# Mutating a minibinder against a heme oxygenase

The target is the biliverdin-producing heme oxygenase of Acinetobacter baumannii, possibly just one domain of it: CIRDRYYFQREIEHLFEKEGVAGLIPDLDIRGRSKQALADLNDLGIQPNGQQLQSENVQLPEALGWIYVSEGSTLGAAFLFKEAQKHLGFSETFAARNLAAYPEGRAKVWKRFVKALDEAGFDQTQQDRVVQGALDAFGYFGQALDPVSYTH

The starting design is a 71-residue minibinder: MKKLSSLIVAAIAQSFYFYGGGDKPPSDFRELMKYFLEKLKKIDVEEFENSDDFPDEVFEDLKKLKDEVNN

Here is the predicted structure of the unmutated complex.
Amino acid sequence: CIRDRYYFQREIEHLFEKEGVAGLIPDLDIRGRSKQALADLNDLGIQPNGQQLQSENVQLPEALGWIYVSEGSTLGAAFLFKEAQKHLGFSETFAARNLAAYPEGRAKVWKRFVKALDEAGFDQTQQDRVVQGALDAFGYFGQALDPVSYTH
Amino acid sequence: MKKLSSLIVAAIAQSFYFYGGGDKPPSDFRELMKYFLEKLKKIDVEEFENSDDFPDEVFEDLKKLKDEVNN
Repeated sequence: CIRDRYYFQREIEHLFEKEGVAGLIPDLDIRGRSKQALADLNDLGIQPNGQQLQSENVQLPEALGWIYVSEGSTLGAAFLFKEAQKHLGFSETFAARNLAAYPEGRAKVWKRFVKALDEAGFDQTQQDRVVQGALDAFGYFGQALDPVSYTH
Repeated sequence: MKKLSSLIVAAIAQSFYFYGGGDKPPSDFRELMKYFLEKLKKIDVEEFENSDDFPDEVFEDLKKLKDEVNN
């Protein structure tokens, strides 16, 4: 749901502050989207609750796995943005800001991120921890939704 | 990182959960992928050819996956 986009972006932006992350990832000033997600909530009259951060103790290299999931989701957002425009009348200025492409384009921004990961010089153990971070980020959504979202 | 690149489709699938089109996608990874594949059946992937939304290799993977779920 749209609140989950806001909560996840807060988690990701917290990770930008972790030691070493800003030195590895270019363009952090454009990659956090919690402000856009919050504006989308406001457009729809939805109030966030005070969900606590779950990424508070996440550090490099696992933090890159979380960020990888966030950045990869911007590619999938291409499909969702198109559907939101066609069927709901949403746009980059109403309810779909978080889904909108980066001004430079989704593919270019993604390629810079992947290039930075490839150039980080991680050994195999560190790379496995990045993958674990991505798996943890996928699991975050299960935990964030357990009290509210499951219906069967 | 080759292991990480195997997760790009799962990361793409995660955005479908974020938007929430009335369905409640599953919370675990395998169920997320099943959810994504069902949604992909209804997406005109070719509409995004030449749109700069996807790196070429990712777009080709999405087209192959679309063909597989329709066959």

The site is mostly helical. The binder's first helix lies along target Y68 to L80 and against V130, V131, F138 and F141. A long binder loop covers target L75, A78, F79, K82 and residues between R106 and K111.

All structures and mutation effects here are computed, not measured. Each step mutates the binder and is compared with the reference, the best design so far.

## Step 1: P55Y

For this binder, P55Y is predicted to hinder binding severely. In the long loop, P55 nestles against target L75, A107, W110 and K111. The variant has no reliable placement, perhaps because tyrosine is too bulky here and lacks proline's backbone constraint.

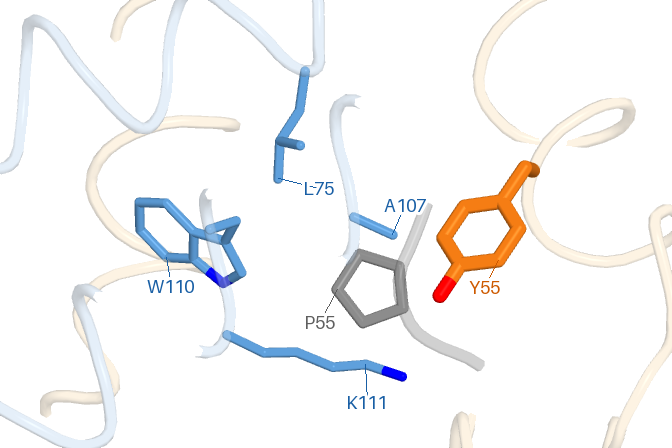
P55Y overlaid on the reference pose near target L75, A107, W110 and K111, with the old side chain gray, the new orange and the target's residues blue. In every panel, a dashed line is a polar contact in that particular model; the text goes by what most predictions agree on, which may be fewer bonds.

## Step 2: A10L and Y19V

When introduced together, A10L and Y19V greatly impair predicted binding. In the first helix, A10 meets target F138, while Y19 reaches R5, L80 and L99. No dependable complex emerges. Leucine may crowd its site or valine may fall short of its partners.

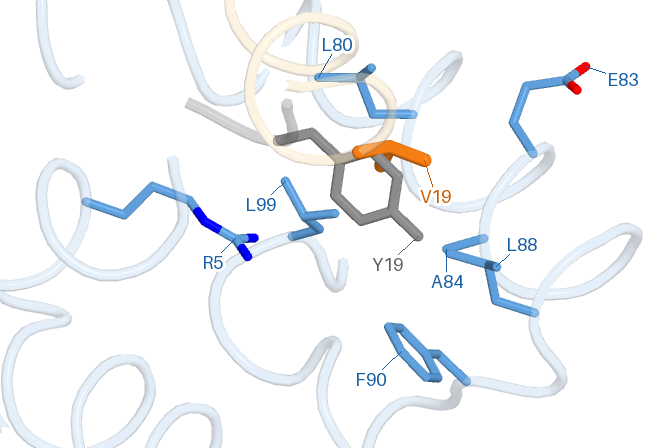
Y19V overlaid on the reference pose near target R5, L80 and L99.

## Step 3: S27E

The S27E variant's modelled grip on the target is tighter than before. Loop residue S27 touches target G142, whereas glutamate makes no lasting contact. Binder F18 gains a backbone hydrogen bond with target C1, so the benefit may be indirect. S27E joins the reference.

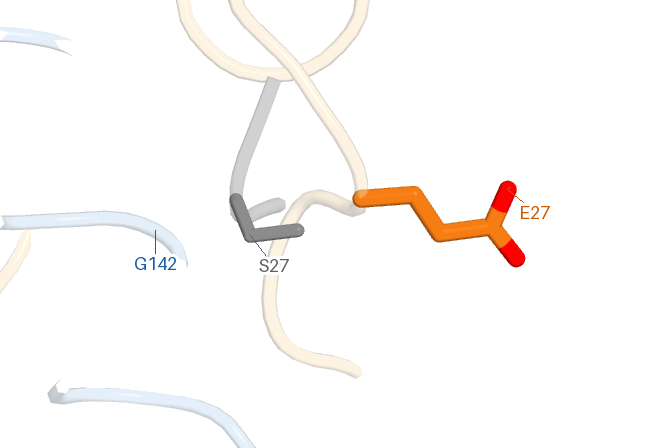
S27E beside target G142.

## Step 4: I8Q and S15D

I8Q with S15D is expected to strongly disfavor complex formation. In the first helix, I8 rests on target W110, while S15 touches G76 and hydrogen-bonds to the S73 backbone. Neither replacement holds a contact, and the binder shifts, pulling its L4 off target V130 and V131. Burying either a polar amide or a charge could be costly here.

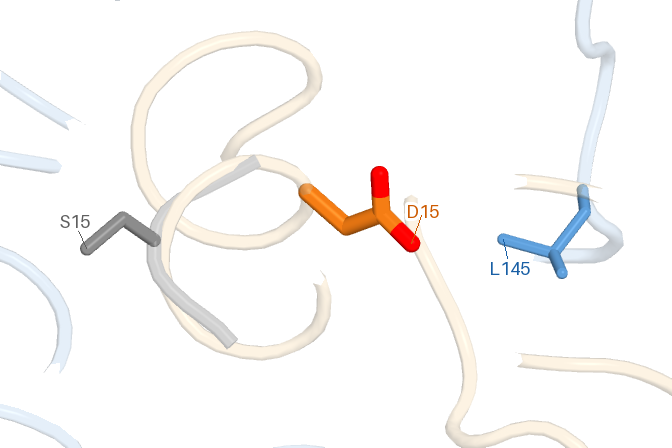
S15D near target L145, with the old binder overlaid on the new pose.

## Step 5: A10L and E47V

For this binder, A10L with E47V hinders predicted binding considerably. Leucine still meets target F138, but valine gives up the salt bridges from loop residue E47 to target K82 and K86. The binder moves, and its D53 and P55 lose target A78 and K111. Lost charge pairing is plausible, though A10L may contribute.

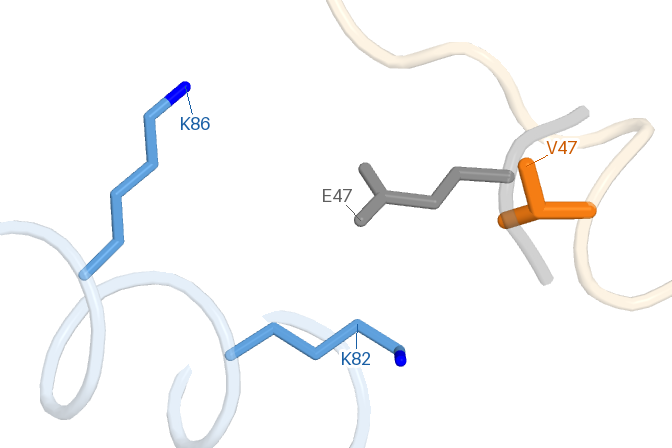
E47V with target K82 and K86.

## Step 6: G20Y and G22A

When introduced together, G20Y and G22A improve computed binding. Neither glycine holds a contact. Y20, ending the first helix, now rests on target L80, while A22 in the next loop grazes Y150. Binder I8, I43 and V45 also gain contacts. Extra nonpolar coverage or a less flexible backbone could explain the gain, and both mutations join the reference.

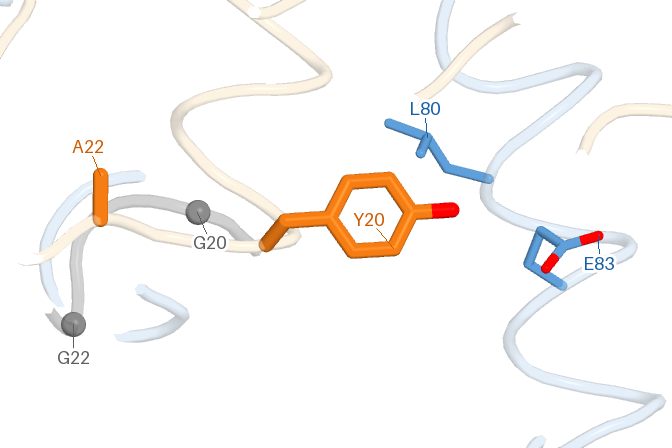
G20Y and G22A with target L80 and E83.

## Step 7: K24R and L40E

The K24R/L40E variant's predicted grip is far looser than before. Loop residue K24 only brushes target Y150, as second-helix L40 does F79, yet the variant has no credible placement. Such marginal contacts explain little, though a charge replacing leucine might disturb the binder's own packing.

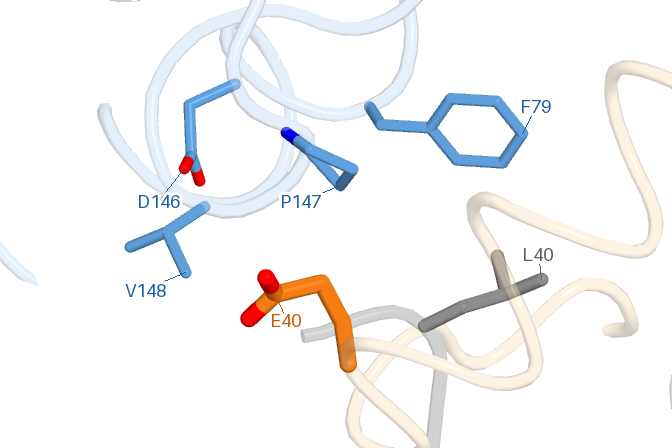
L40E with target F79, D146, P147 and V148.

## Step 8: Y17I and D23E

Y17I with D23E likely leaves complex formation about unaffected. First-helix Y17 leans on target L145, whereas isoleucine just grazes C1. In the following loop, E23 loses the backbone hydrogen bond linking D23 to target Y150. Both contacts appear dispensable, but the reference stays.

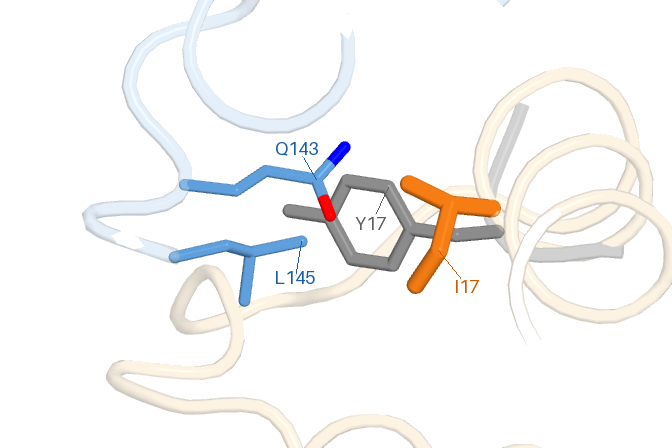
Y17I with target Q143 and L145.

## Step 9: Q14I and P26I

For this binder, Q14I with P26I is expected to hinder binding sharply. First-helix position 14 touches target F138 and F141 either way, and loop position 26 holds no contact either way. Farther off, binder D53 and P55 lose target A78 and K111. The local contacts do not explain the drop.

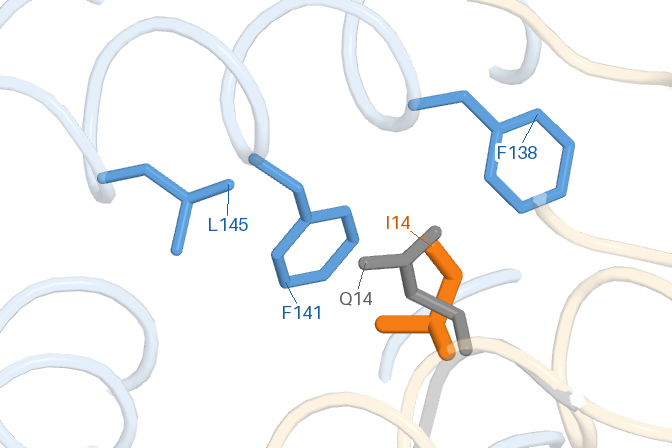
Q14I with target F138, F141 and L145.

## Step 10: I43K

When introduced into this binder, I43K greatly impairs modelled binding. Loop residue I43 lies against target F79 and E83. Lysine keeps F79 and forms a salt bridge with E83, which apparently cannot make up for losing a compact hydrophobic side chain.

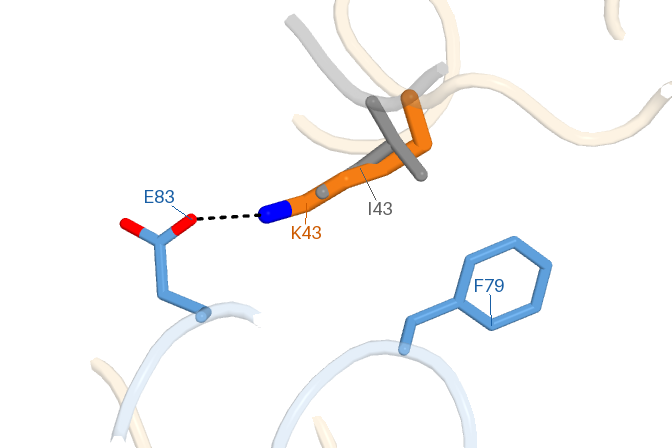
I43K with target F79 and E83.

## Step 11: L7K and F18G

The L7K/F18G variant's computed grip is much looser than before. In the first helix, L7 touches target F138, while K7 hydrogen-bonds to Q127 instead. F18 touches target D4, R5, F8, F141 and L145 and bonds to the C1 backbone, but glycine retains none of this. The binder shifts, and its L4 leaves target Y68. Either the new charge or a helix-weakening glycine could be responsible.

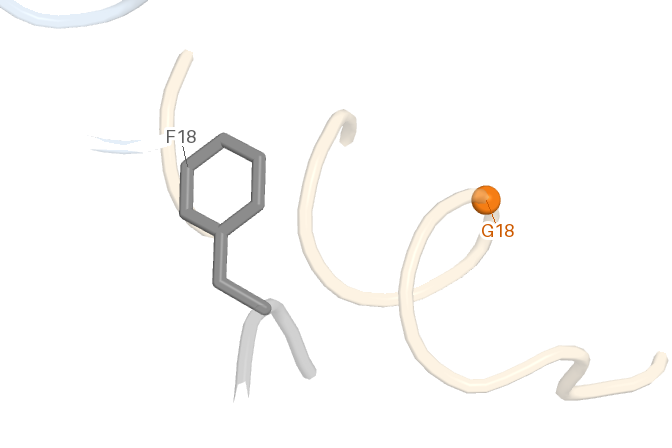
F18G, with the old binder overlaid on the new pose and no target residue close enough to draw.

## Step 12: S15F and L62F

S15F with L62F is predicted to heavily disfavor complex formation. S15 sits against target S73, and third-helix L62 against F79. The variant cannot be placed with confidence, which suggests that at least one site lacks room for a ring.

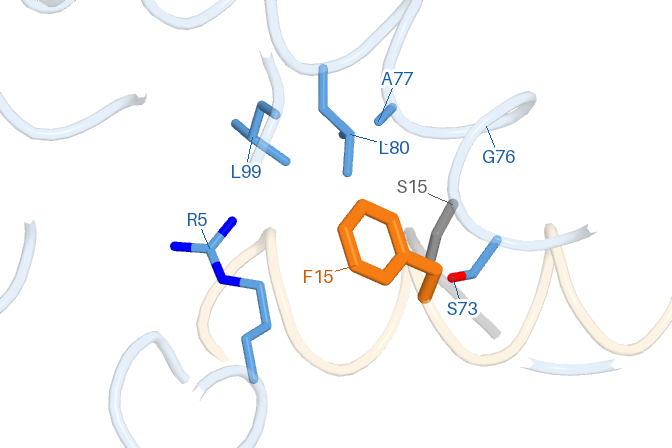
S15F with target S73, G76, A77 and L80.

## Step 13: Q14I

For this binder, Q14I alone hinders predicted binding. Both side chains touch target F138 and F141, so the contacts give no reason, though branched isoleucine may fit less well than flexible glutamine. The larger loss in step 9 suggests that P26I adds its own cost.

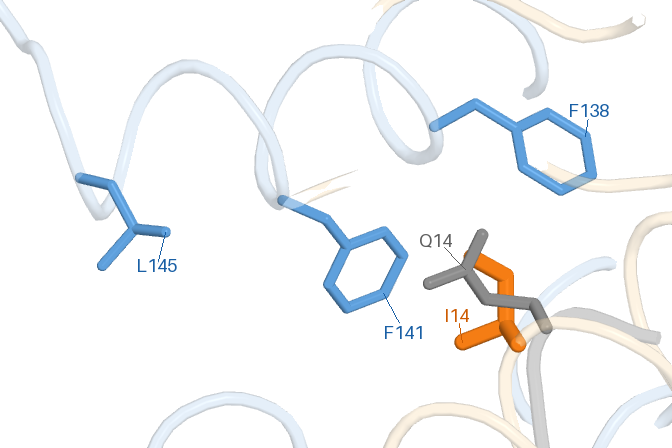
Q14I with target F138, F141 and L145.

## Step 14: S15N and L62I

When introduced together, S15N and L62I severely impair expected binding. Asparagine keeps target S73, hydrogen-bonds to its backbone and reaches L80, while I62 keeps F79. However, binder Y20 loses target L80 and I43 loses E83. Crowding at position 15 would fit all three larger replacements, although none is tested alone.

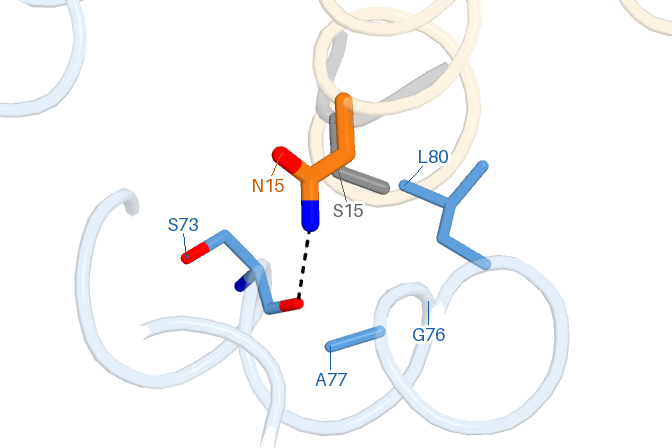
S15N with target S73, G76, A77 and L80.

## Step 15: Y17F and I43F

The Y17F/I43F variant's modelled grip is far looser than before. Position 17 trades target L145 for F141, and F43 keeps F79 and E83. Binder I8 loses target G72, and F29 loses L135. Steps 8 and 10 make I43F the likelier cause, perhaps because shape matters there as well as hydrophobicity.

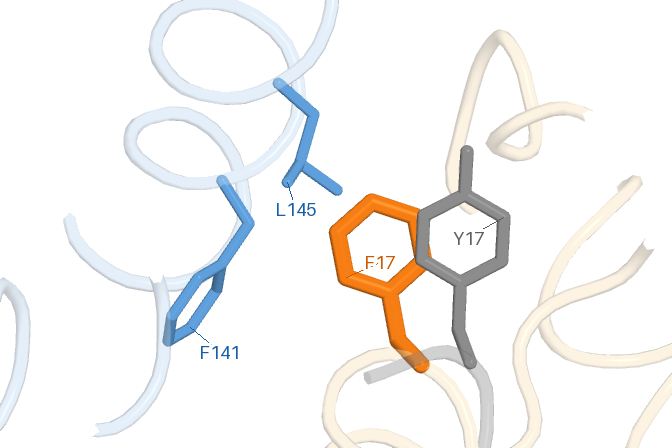
Y17F with target F141 and L145.

## Step 16: K3R and F18A

K3R with F18A likely favors complex formation. At the start of the first helix, K3 only skims the target, whereas arginine forms a salt bridge with D128 and rests on V131. A18 sheds most of the ring's contacts but keeps target F141 and the backbone bond to C1. Arginine's reach may help, and alanine supports a helix better than the glycine in step 11. Their shares are unknown, and both join the reference.

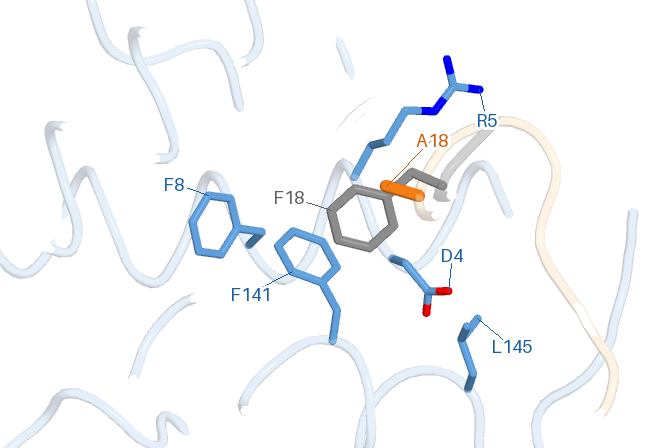
F18A with target D4, R5, F8, F141 and L145.

## Step 17: E47V

For this binder, E47V alone is predicted to hinder binding greatly. Valine still touches target K82 but cannot form glutamate's salt bridge. As in step 5, binder D53 and P55 lose target A78 and K111, suggesting that the charge pair helps seat the whole loop.

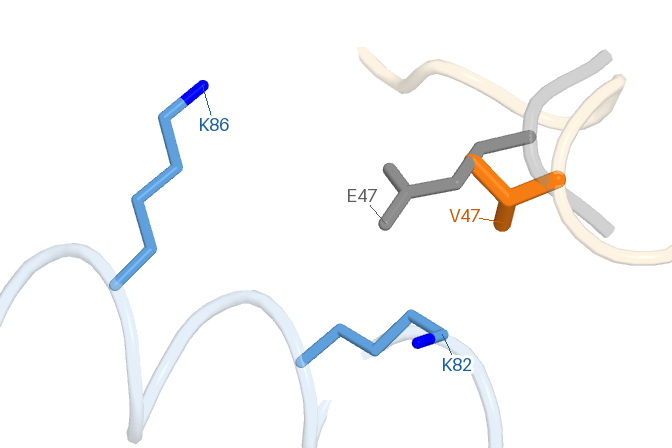
E47V with target K82 and K86.

## Step 18: M1Y and E47W

When introduced together, M1Y and E47W drastically impair computed binding. Terminal M1 touches target Q127 and V130 and makes a backbone hydrogen bond with D118, while E47 pairs with K82. No trustworthy arrangement results. Losing the acid again may be enough, leaving the effect of M1Y unknown.

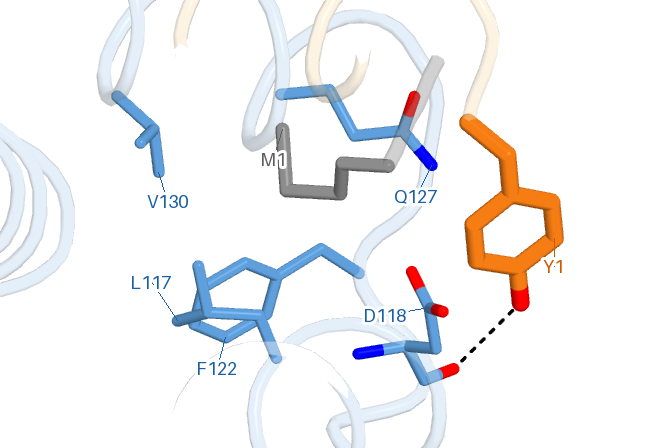
M1Y with target L117, D118, F122, Q127 and V130.

## What this target wants

The best design carries K3R, F18A, G20Y, G22A and S27E, and its confidently modelled complex is predicted to bind far better than the start: MKRLSSLIVAAIAQSFYAYYGADKPPEDFRELMKYFLEKLKKIDVEEFENSDDFPDEVFEDLKKLKDEVNN

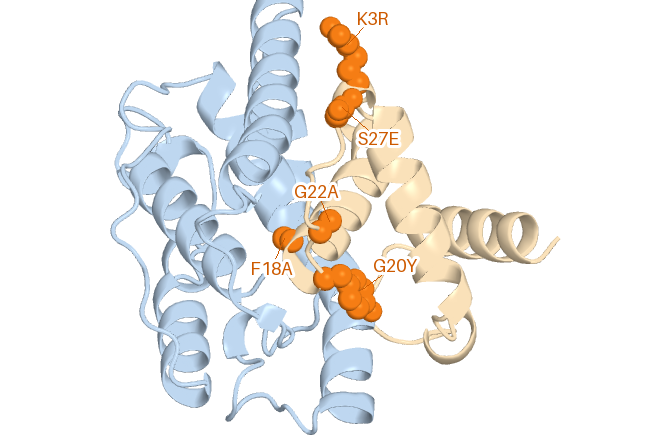
The final complex, with the target pale blue, the binder pale orange and the changed side chains as orange spheres.

Along the binder's first helix, the predictions favor nonpolar L4, L7, I8 and I12 against target Y68, F138, W110 and L75, with aromatic F16, Y19 and Y20 around target L80. The best design keeps positions 10, 11 and 15 small and pairs R3 with target D128, although these choices are not tested singly. Glutamine is preferred to isoleucine at 14, while large rings seem optional at 17 and 18.

The long loop gives the clearest preferences: isoleucine at 43 against target F79, glutamate at 47 opposite K82, and proline at 55 beside W110. Binder F48 and F54 cover target A78 and F79, and D53 pairs with R106, all untested by mutation. Off the interface, glutamate is favored over serine at 27.

The predictions argue against removing the acid at 47, adding bulk at 55 and trading hydrophobic packing for charge at 43. More tentatively, they discourage enlarging S15 or placing polar residues at 7, 8 and 40.